A lone tyrosine, set on a helix among hydrophobic side chains and several glutamates, marks the binding site on this target, a DsrE family protein from Ferroglobus.

Target sequence: MKNVSVIFHSGSYDRVHHGLSIALSALLMGGKAKLYFTHASLKYVKKGVKPSEKIVVEGDEYYAERYVSSVEEGHVEKLEEMIRYCKEVGAEIYACPASMAMLNISRDELIDEVDEVIGLSDFINRSKDFDLIFI

The starting design is a helical minibinder of 73 residues: SDELRERILRIMERVAERAAKGDERLRRIAQEAVDEAEANPDDEEVYERIMRRVSSHPELSLLSQLIRAYYGA

This is the structural model for those sequences.
Amino acid sequence: MKNVSVIFHSGSYDRVHHGLSIALSALLMGGKAKLYFTHASLKYVKKGVKPSEKIVVEGDEYYAERYVSSVEEGHVEKLEEMIRYCKEVGAEIYACPASMAMLNISRDELIDEVDEVIGLSDFINRSKDFDLIFI
Amino acid sequence: SDELRERILRIMERVAERAAKGDERLRRIAQEAVDEAEANPDDEEVYERIMRRVSSHPELSLLSQLIRAYYGA
Repeated sequence: MKNVSVIFHSGSYDRVHHGLSIALSALLMGGKAKLYFTHASLKYVKKGVKPSEKIVVEGDEYYAERYVSSVEEGHVEKLEEMIRYCKEVGAEIYACPASMAMLNISRDELIDEVDEVIGLSDFINRSKDFDLIFI
Repeated sequence: SDELRERILRIMERVAERAAKGDERLRRIAQEAVDEAEANPDDEEVYERIMRRVSSHPELSLLSQLIRAYYGA
């Protein structure tokens, strides 16, 4: 049984998507997943424009083009749906208040799937005995 | 639990609905797999058959994970 904690730092859609895939895999195997959104990744838990409506992928142009096409073709699930699936099967989702302050994001601008706004030390403490993954 | 199994099934339905846009054959394979799983949630032979069909299509990898979890829930 795999328990994972994922700290999201990246603003690249494909990296955040893959971190959500890791979390979902753990949850589907009967494990636990804790998700912590910080820095550029906070845009993926804001209300408003859905992530899949403006896909930003870091990397070469061909790779980015193939990735966006794969999402549009339905071969890669939409990032906002991955968050929803993770939440539906038990993920705990948190946001970093220092990152929110840096980006002028208020609590009421976060999507409902975010459970709490907690500091990094609190998240690390809650992740005792979890495999910690930085993305 | 029955609650987890039901949540997984609803996710499976949404995933199958959007599977392989523009590829009707893959969409049909995905939808039939979900329907068979829902109708036969405890049948090992049905599970093995579904997994053989679905796992042969890498485009359906999320669906295969969900079906495996559904039968294990």

All structures and binding verdicts here are computed, and none has been checked by experiment.

## Step 1

Problem: What does L4V/R14W/V15T do in the binder's first helix?

Solution: The design is predicted to bind worse. The smaller Val4 loses target Val89, and Thr15 only grazes target Tyr85. Trp14 lies against target Arg84, Tyr85 and Glu88 but cannot keep arginine's salt bridge to Glu88, which binder Arg10 takes up. Thinner hydrophobic packing at positions 4 and 15 may contribute.

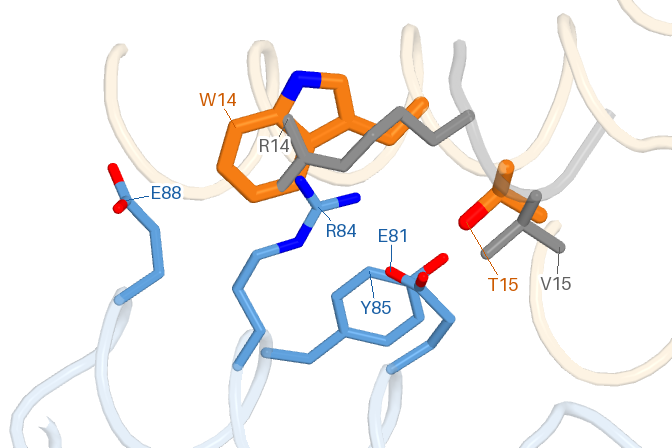
R14W/V15T, with old side chains gray, new ones orange, and target Glu81, Arg84, Tyr85 and Glu88 blue. In every panel, a dashed line is a polar contact in that particular model; a bond that most other predictions lack is treated as absent in the text.

## Step 2

Problem: How does the starting design respond to R18Q/K21F/A69F?

Solution: It is predicted to bind far worse. In the first helix, Gln18 keeps a hydrogen bond to target Tyr85 but forfeits salt bridges to target Glu77 and Glu81. Loop residue 21 loses its backbone hydrogen bond to target Glu73. These losses may outweigh the added reach of Phe69, in the fourth helix, to target Met29.

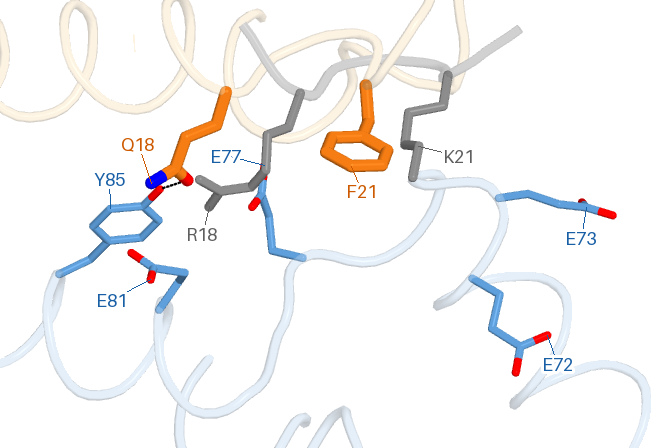
R18Q/K21F beside target Glu73, Glu77, Glu81 and Tyr85.

## Step 3

Problem: What about the pairing R14K/R18Q?

Solution: Predicted binding is about the same. Lys14 keeps the salt bridge to target Glu88 and no longer sits near the like charge of target Arg84. That relief, and a new hydrogen bond from binder Gln65 to target Ser25, may offset the bridges lost with Arg18.

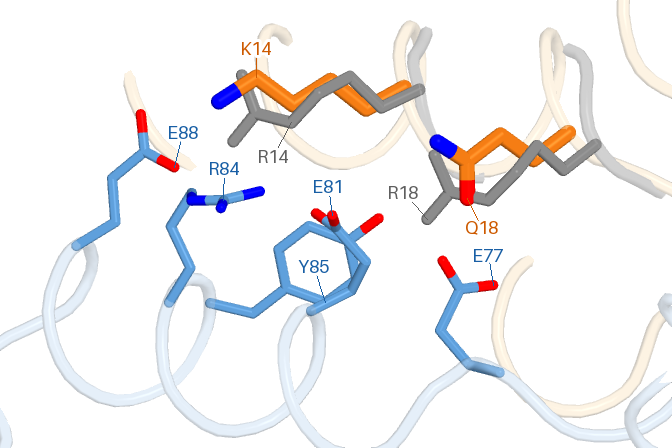
R14K/R18Q facing target Glu77, Glu81, Arg84 and Glu88.

## Step 4

Problem: What follows from I11M/A20Q/L66F?

Solution: This variant is predicted to bind worse. Met11, in the first helix, adds target Val89 to its contact with Tyr85. Phe66, in the fourth, spreads from target Leu28 to Leu24 and Tyr85, while binder loop position 20 stays peripheral. The added contacts do not explain the decline.

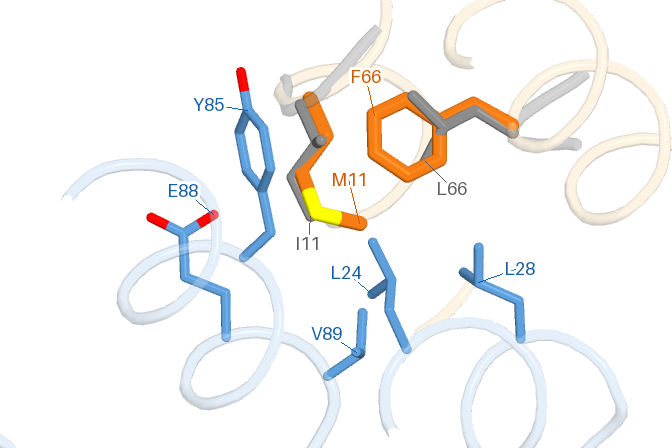
I11M/L66F with target Leu24, Leu28, Tyr85 and Val89.

## Step 5

Problem: How does I8Y/R14K/L62G fare?

Solution: It is predicted to bind far worse, and the binder cannot be reliably placed on the target. Previously, Ile8 met target Leu28 and Leu62 met target Glu77. Since Lys14 is tolerated in step 3, suspicion falls on the bulky tyrosine and on glycine, which removes a side chain and can loosen the fourth helix.

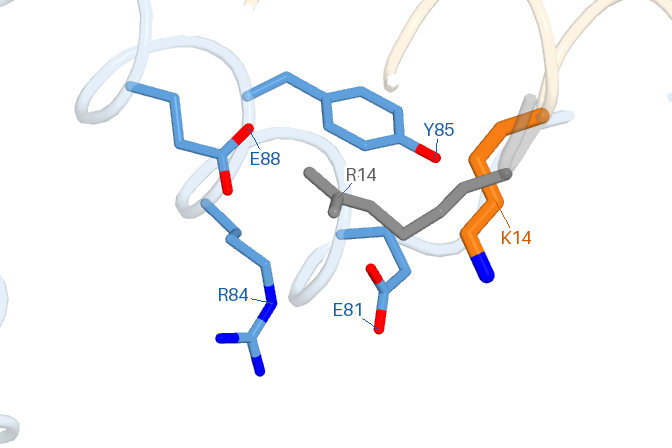
R14K near target Glu81, Arg84, Tyr85 and Glu88.

## Step 6

Problem: What is the effect of R7S/I8V in the first helix?

Solution: Predicted binding hardly changes. Position 7 only brushes target Glu88 as either residue, and Val8 draws back from target Leu28. A little lost packing at position 8 appears tolerable here. The starting design remains the best design so far.

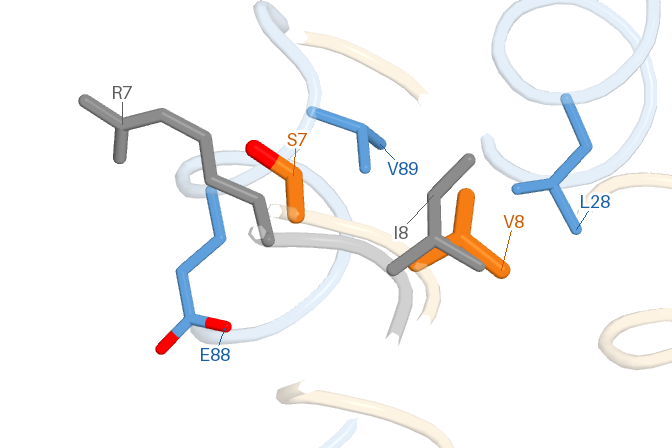
R7S/I8V alongside target Leu28, Glu88 and Val89.

## Step 7

Problem: Where does R18I/Q65M lead?

Solution: The result is predicted to bind worse. Ile18 cannot make arginine's salt bridges to target Glu77 and Glu81 or its hydrogen bond to target Tyr85. In the fourth helix, Met65 reaches beyond target Leu28 to Leu24 and Ser25, apparently without making up the difference.

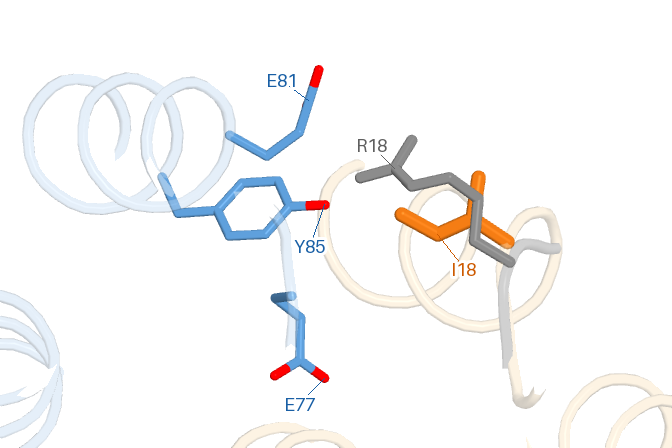
R18I opposite target Glu77, Glu81 and Tyr85.

## Step 8

Problem: What happens with I11D/R14D?

Solution: The design is predicted to bind far worse, with no dependable model of the complex. One aspartate replaces the isoleucine that rested on target Tyr85, and the other replaces the arginine paired with target Glu88. Burying a charge and facing acid with acid are both plausible costs.

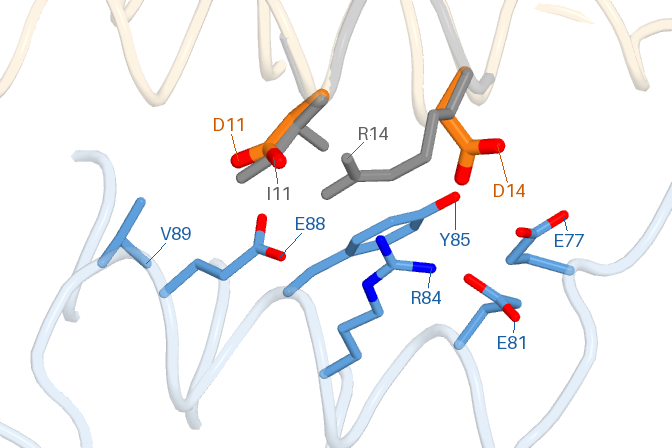
I11D/R14D laid onto the earlier design's pose, near target Glu81, Arg84, Tyr85 and Glu88.

## Step 9

Problem: How does R18K/E59G compare with the best design so far?

Solution: It is predicted to bind worse. Lys18 preserves the bridges to target Glu77 and Glu81, but not the packing on Glu81 or the hydrogen bond to target Tyr85. In the loops, Gly59 lets go of target His75, and Lys21 loses its backbone bond to target Glu73. Keeping the charge at 18 seems insufficient to cover these losses.

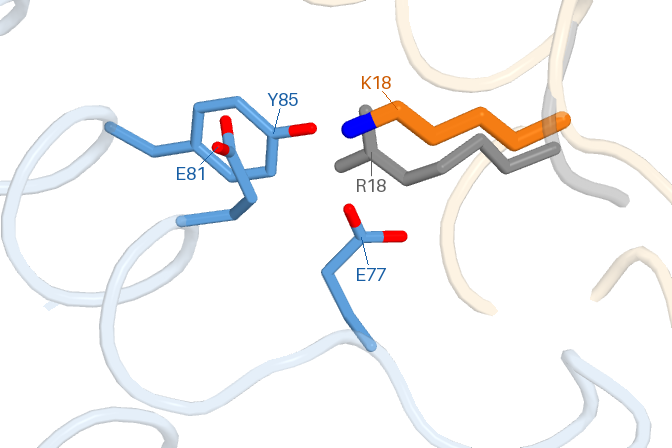
R18K with target Glu77, Glu81 and Tyr85.

## Step 10

Problem: What comes of A19G/L66E/A69G?

Solution: Predicted binding is far worse, and no trustworthy bound arrangement emerges. Ala19 had no stable target contact, but Leu66 and Ala69 both lay against target Leu28. Glutamate probably suits that hydrophobic surface poorly, and the glycines may add unhelpful flexibility.

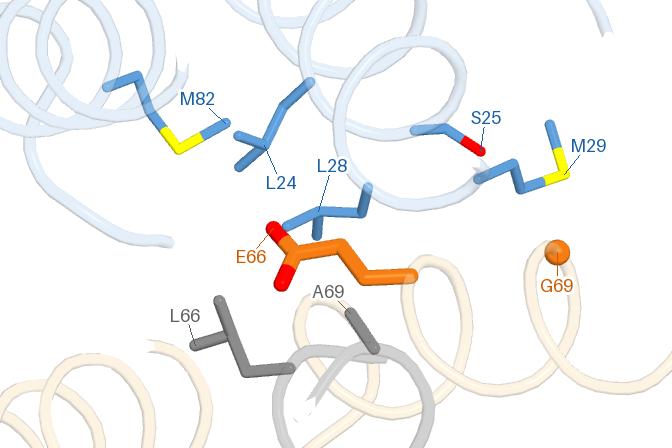
L66E/A69G laid onto the earlier design's pose, by target Leu24, Leu28 and Met82.

## Step 11

Problem: What does E59P/A69K change?

Solution: The variant is predicted to bind far worse. Pro59 still meets target His75 and Lys69 still meets target Leu28, so the contacts offer little explanation. Proline may strain the loop, or lysine's charge may sit badly beside the leucine.

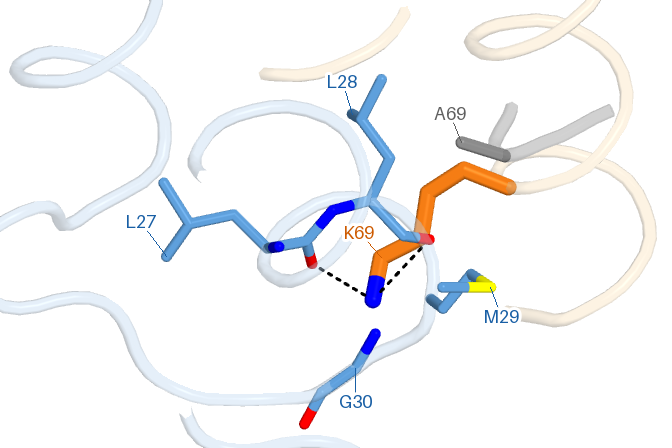
A69K next to target Leu27, Leu28 and Met29.

## Step 12

Problem: How does L4M/Q65L/A69G turn out?

Solution: It is predicted to bind better and becomes the best design so far, with all three substitutions carried forward. Met4 retains target Val89, while Gly69 nearly leaves target Leu28. Leu65 replaces a polar side chain against that leucine and also touches target Ser25. This hydrophobic match is a plausible reason, though no substitution is tested alone.

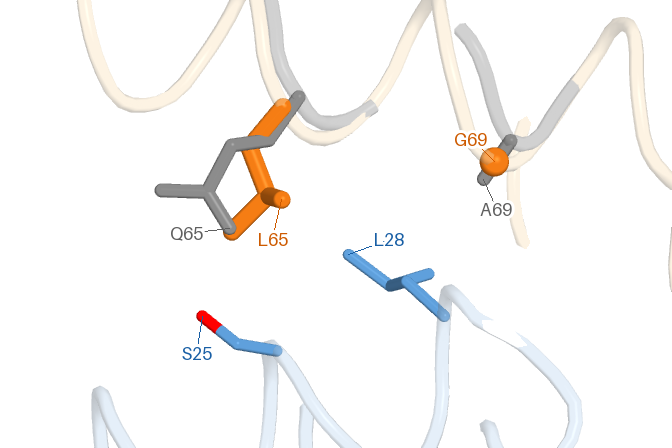
Q65L/A69G beside target Ser25 and Leu28.

## Step 13

Problem: On this new background, what does M4L/I8Y do?

Solution: The design is predicted to bind far worse. Leu4 slips off target Val89, while Tyr8 touches both target Leu28 and Val89. Both variants containing Tyr8 fare badly, which suggests that the ring is too bulky here, although each carries other substitutions.

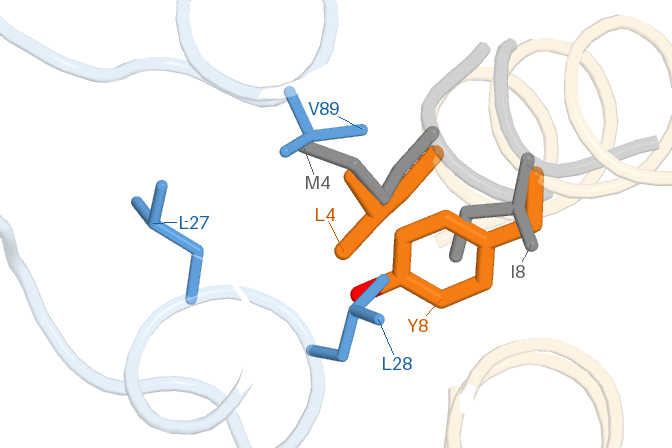
M4L/I8Y with target Leu27, Leu28 and Val89.

## Step 14

Problem: And what of M4L/L62F/L66V?

Solution: This too is predicted to bind far worse. Leu4 holds target Val89 this time, and Phe62 extends from target Glu77 to Leu24, Met82 and Tyr85. However, Val66 scarcely reaches target Leu28, and binder Arg18 loses its bridge to target Glu77. The redistributed bulk may upset the fit of the fourth helix.

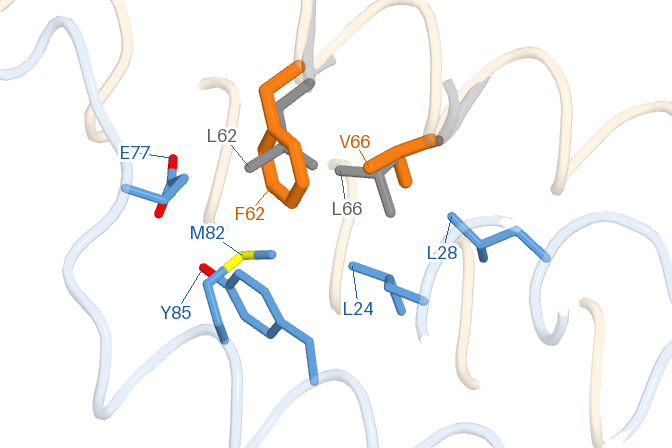
L62F/L66V among target Leu24, Leu28, Glu77, Met82 and Tyr85.

## Step 15

Problem: What results from I11V/E59D?

Solution: The pair is predicted to bind better, and both substitutions are kept. Val11 touches target Glu88 as well as Tyr85, and the shorter Asp59 adds a hydrogen bond to its contact with target His75. Binder Arg10 takes over the bridge to target Glu88 from binder Arg14, while Leu62 gains target Tyr85 and Leu65 loses target Ser25. Either shortening may help the surfaces settle together.

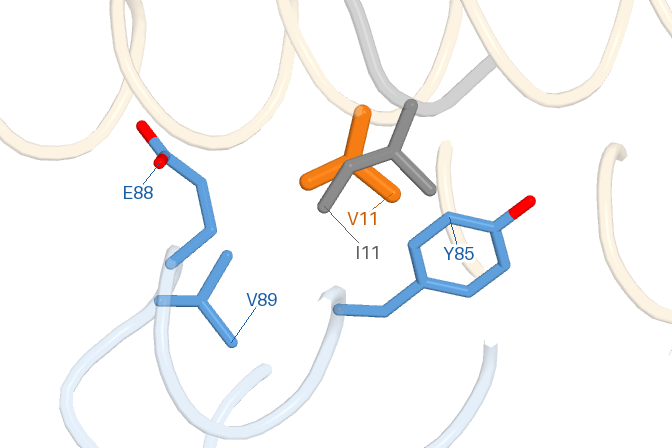
I11V against target Tyr85, Glu88 and Val89.

## Step 16

Problem: How does R14S/R18K/D59Q affect the best design so far?

Solution: It is predicted to bind worse. Ser14 hydrogen-bonds to target Arg84 and Tyr85 but gives up a salt bridge to target Glu81. Lys18 loses the bridge to target Glu77 and lies near the positive target Arg84. Gln59 touches target His75 without the hydrogen bond. Any of these changes could contribute.

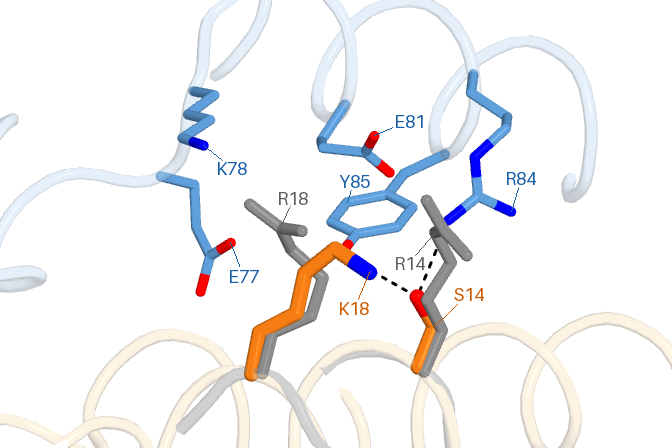
R14S/R18K near target Glu77, Glu81, Arg84 and Tyr85.

## What the target wants

The best design overall comes from step 15 and carries L4M/I11V/E59D/Q65L/A69G. It is predicted to bind far better than the start, with a confidently modelled interface.

Final sequence: SDEMRERILRVMERVAERAAKGDERLRRIAQEAVDEAEANPDDEEVYERIMRRVSSHPDLSLLSLLIRGYYGA

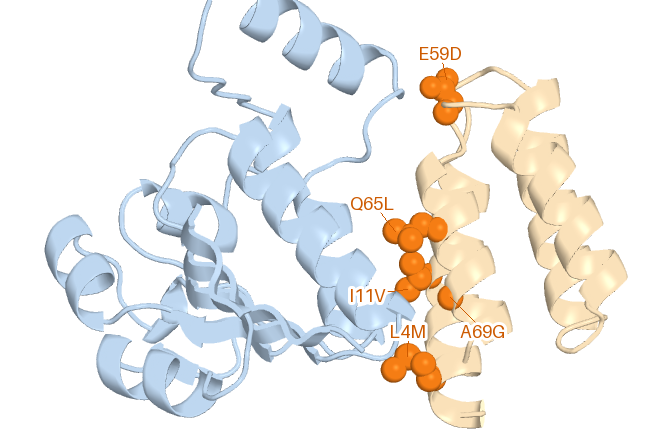
The final complex, with the target pale blue, the binder pale orange and side chains that differ from the start as orange spheres.

The predictions favor a hydrophobic center of moderately sized side chains. Binder Val11, Val15 and Leu62 cover target Tyr85, binder Ile8, Leu65 and Leu66 surround target Leu28, and binder Met4 meets target Val89.

Around that center, they favor arginines facing the target's glutamates: binder Arg10, Arg14 and Arg18 pair with target Glu88, Glu81 and Glu77, respectively, and binder Arg7 bonds to the backbone of Glu88. A short hydrogen-bonding residue, binder Asp59, suits target His75.

The predictions disfavor combinations that put acids at binder positions 11, 14 or 66, aromatic rings at 8, 62 or 66, or large residues at 69. Because the substitutions come in groups, these preferences are inferences, but more contact alone does not reliably improve predicted binding.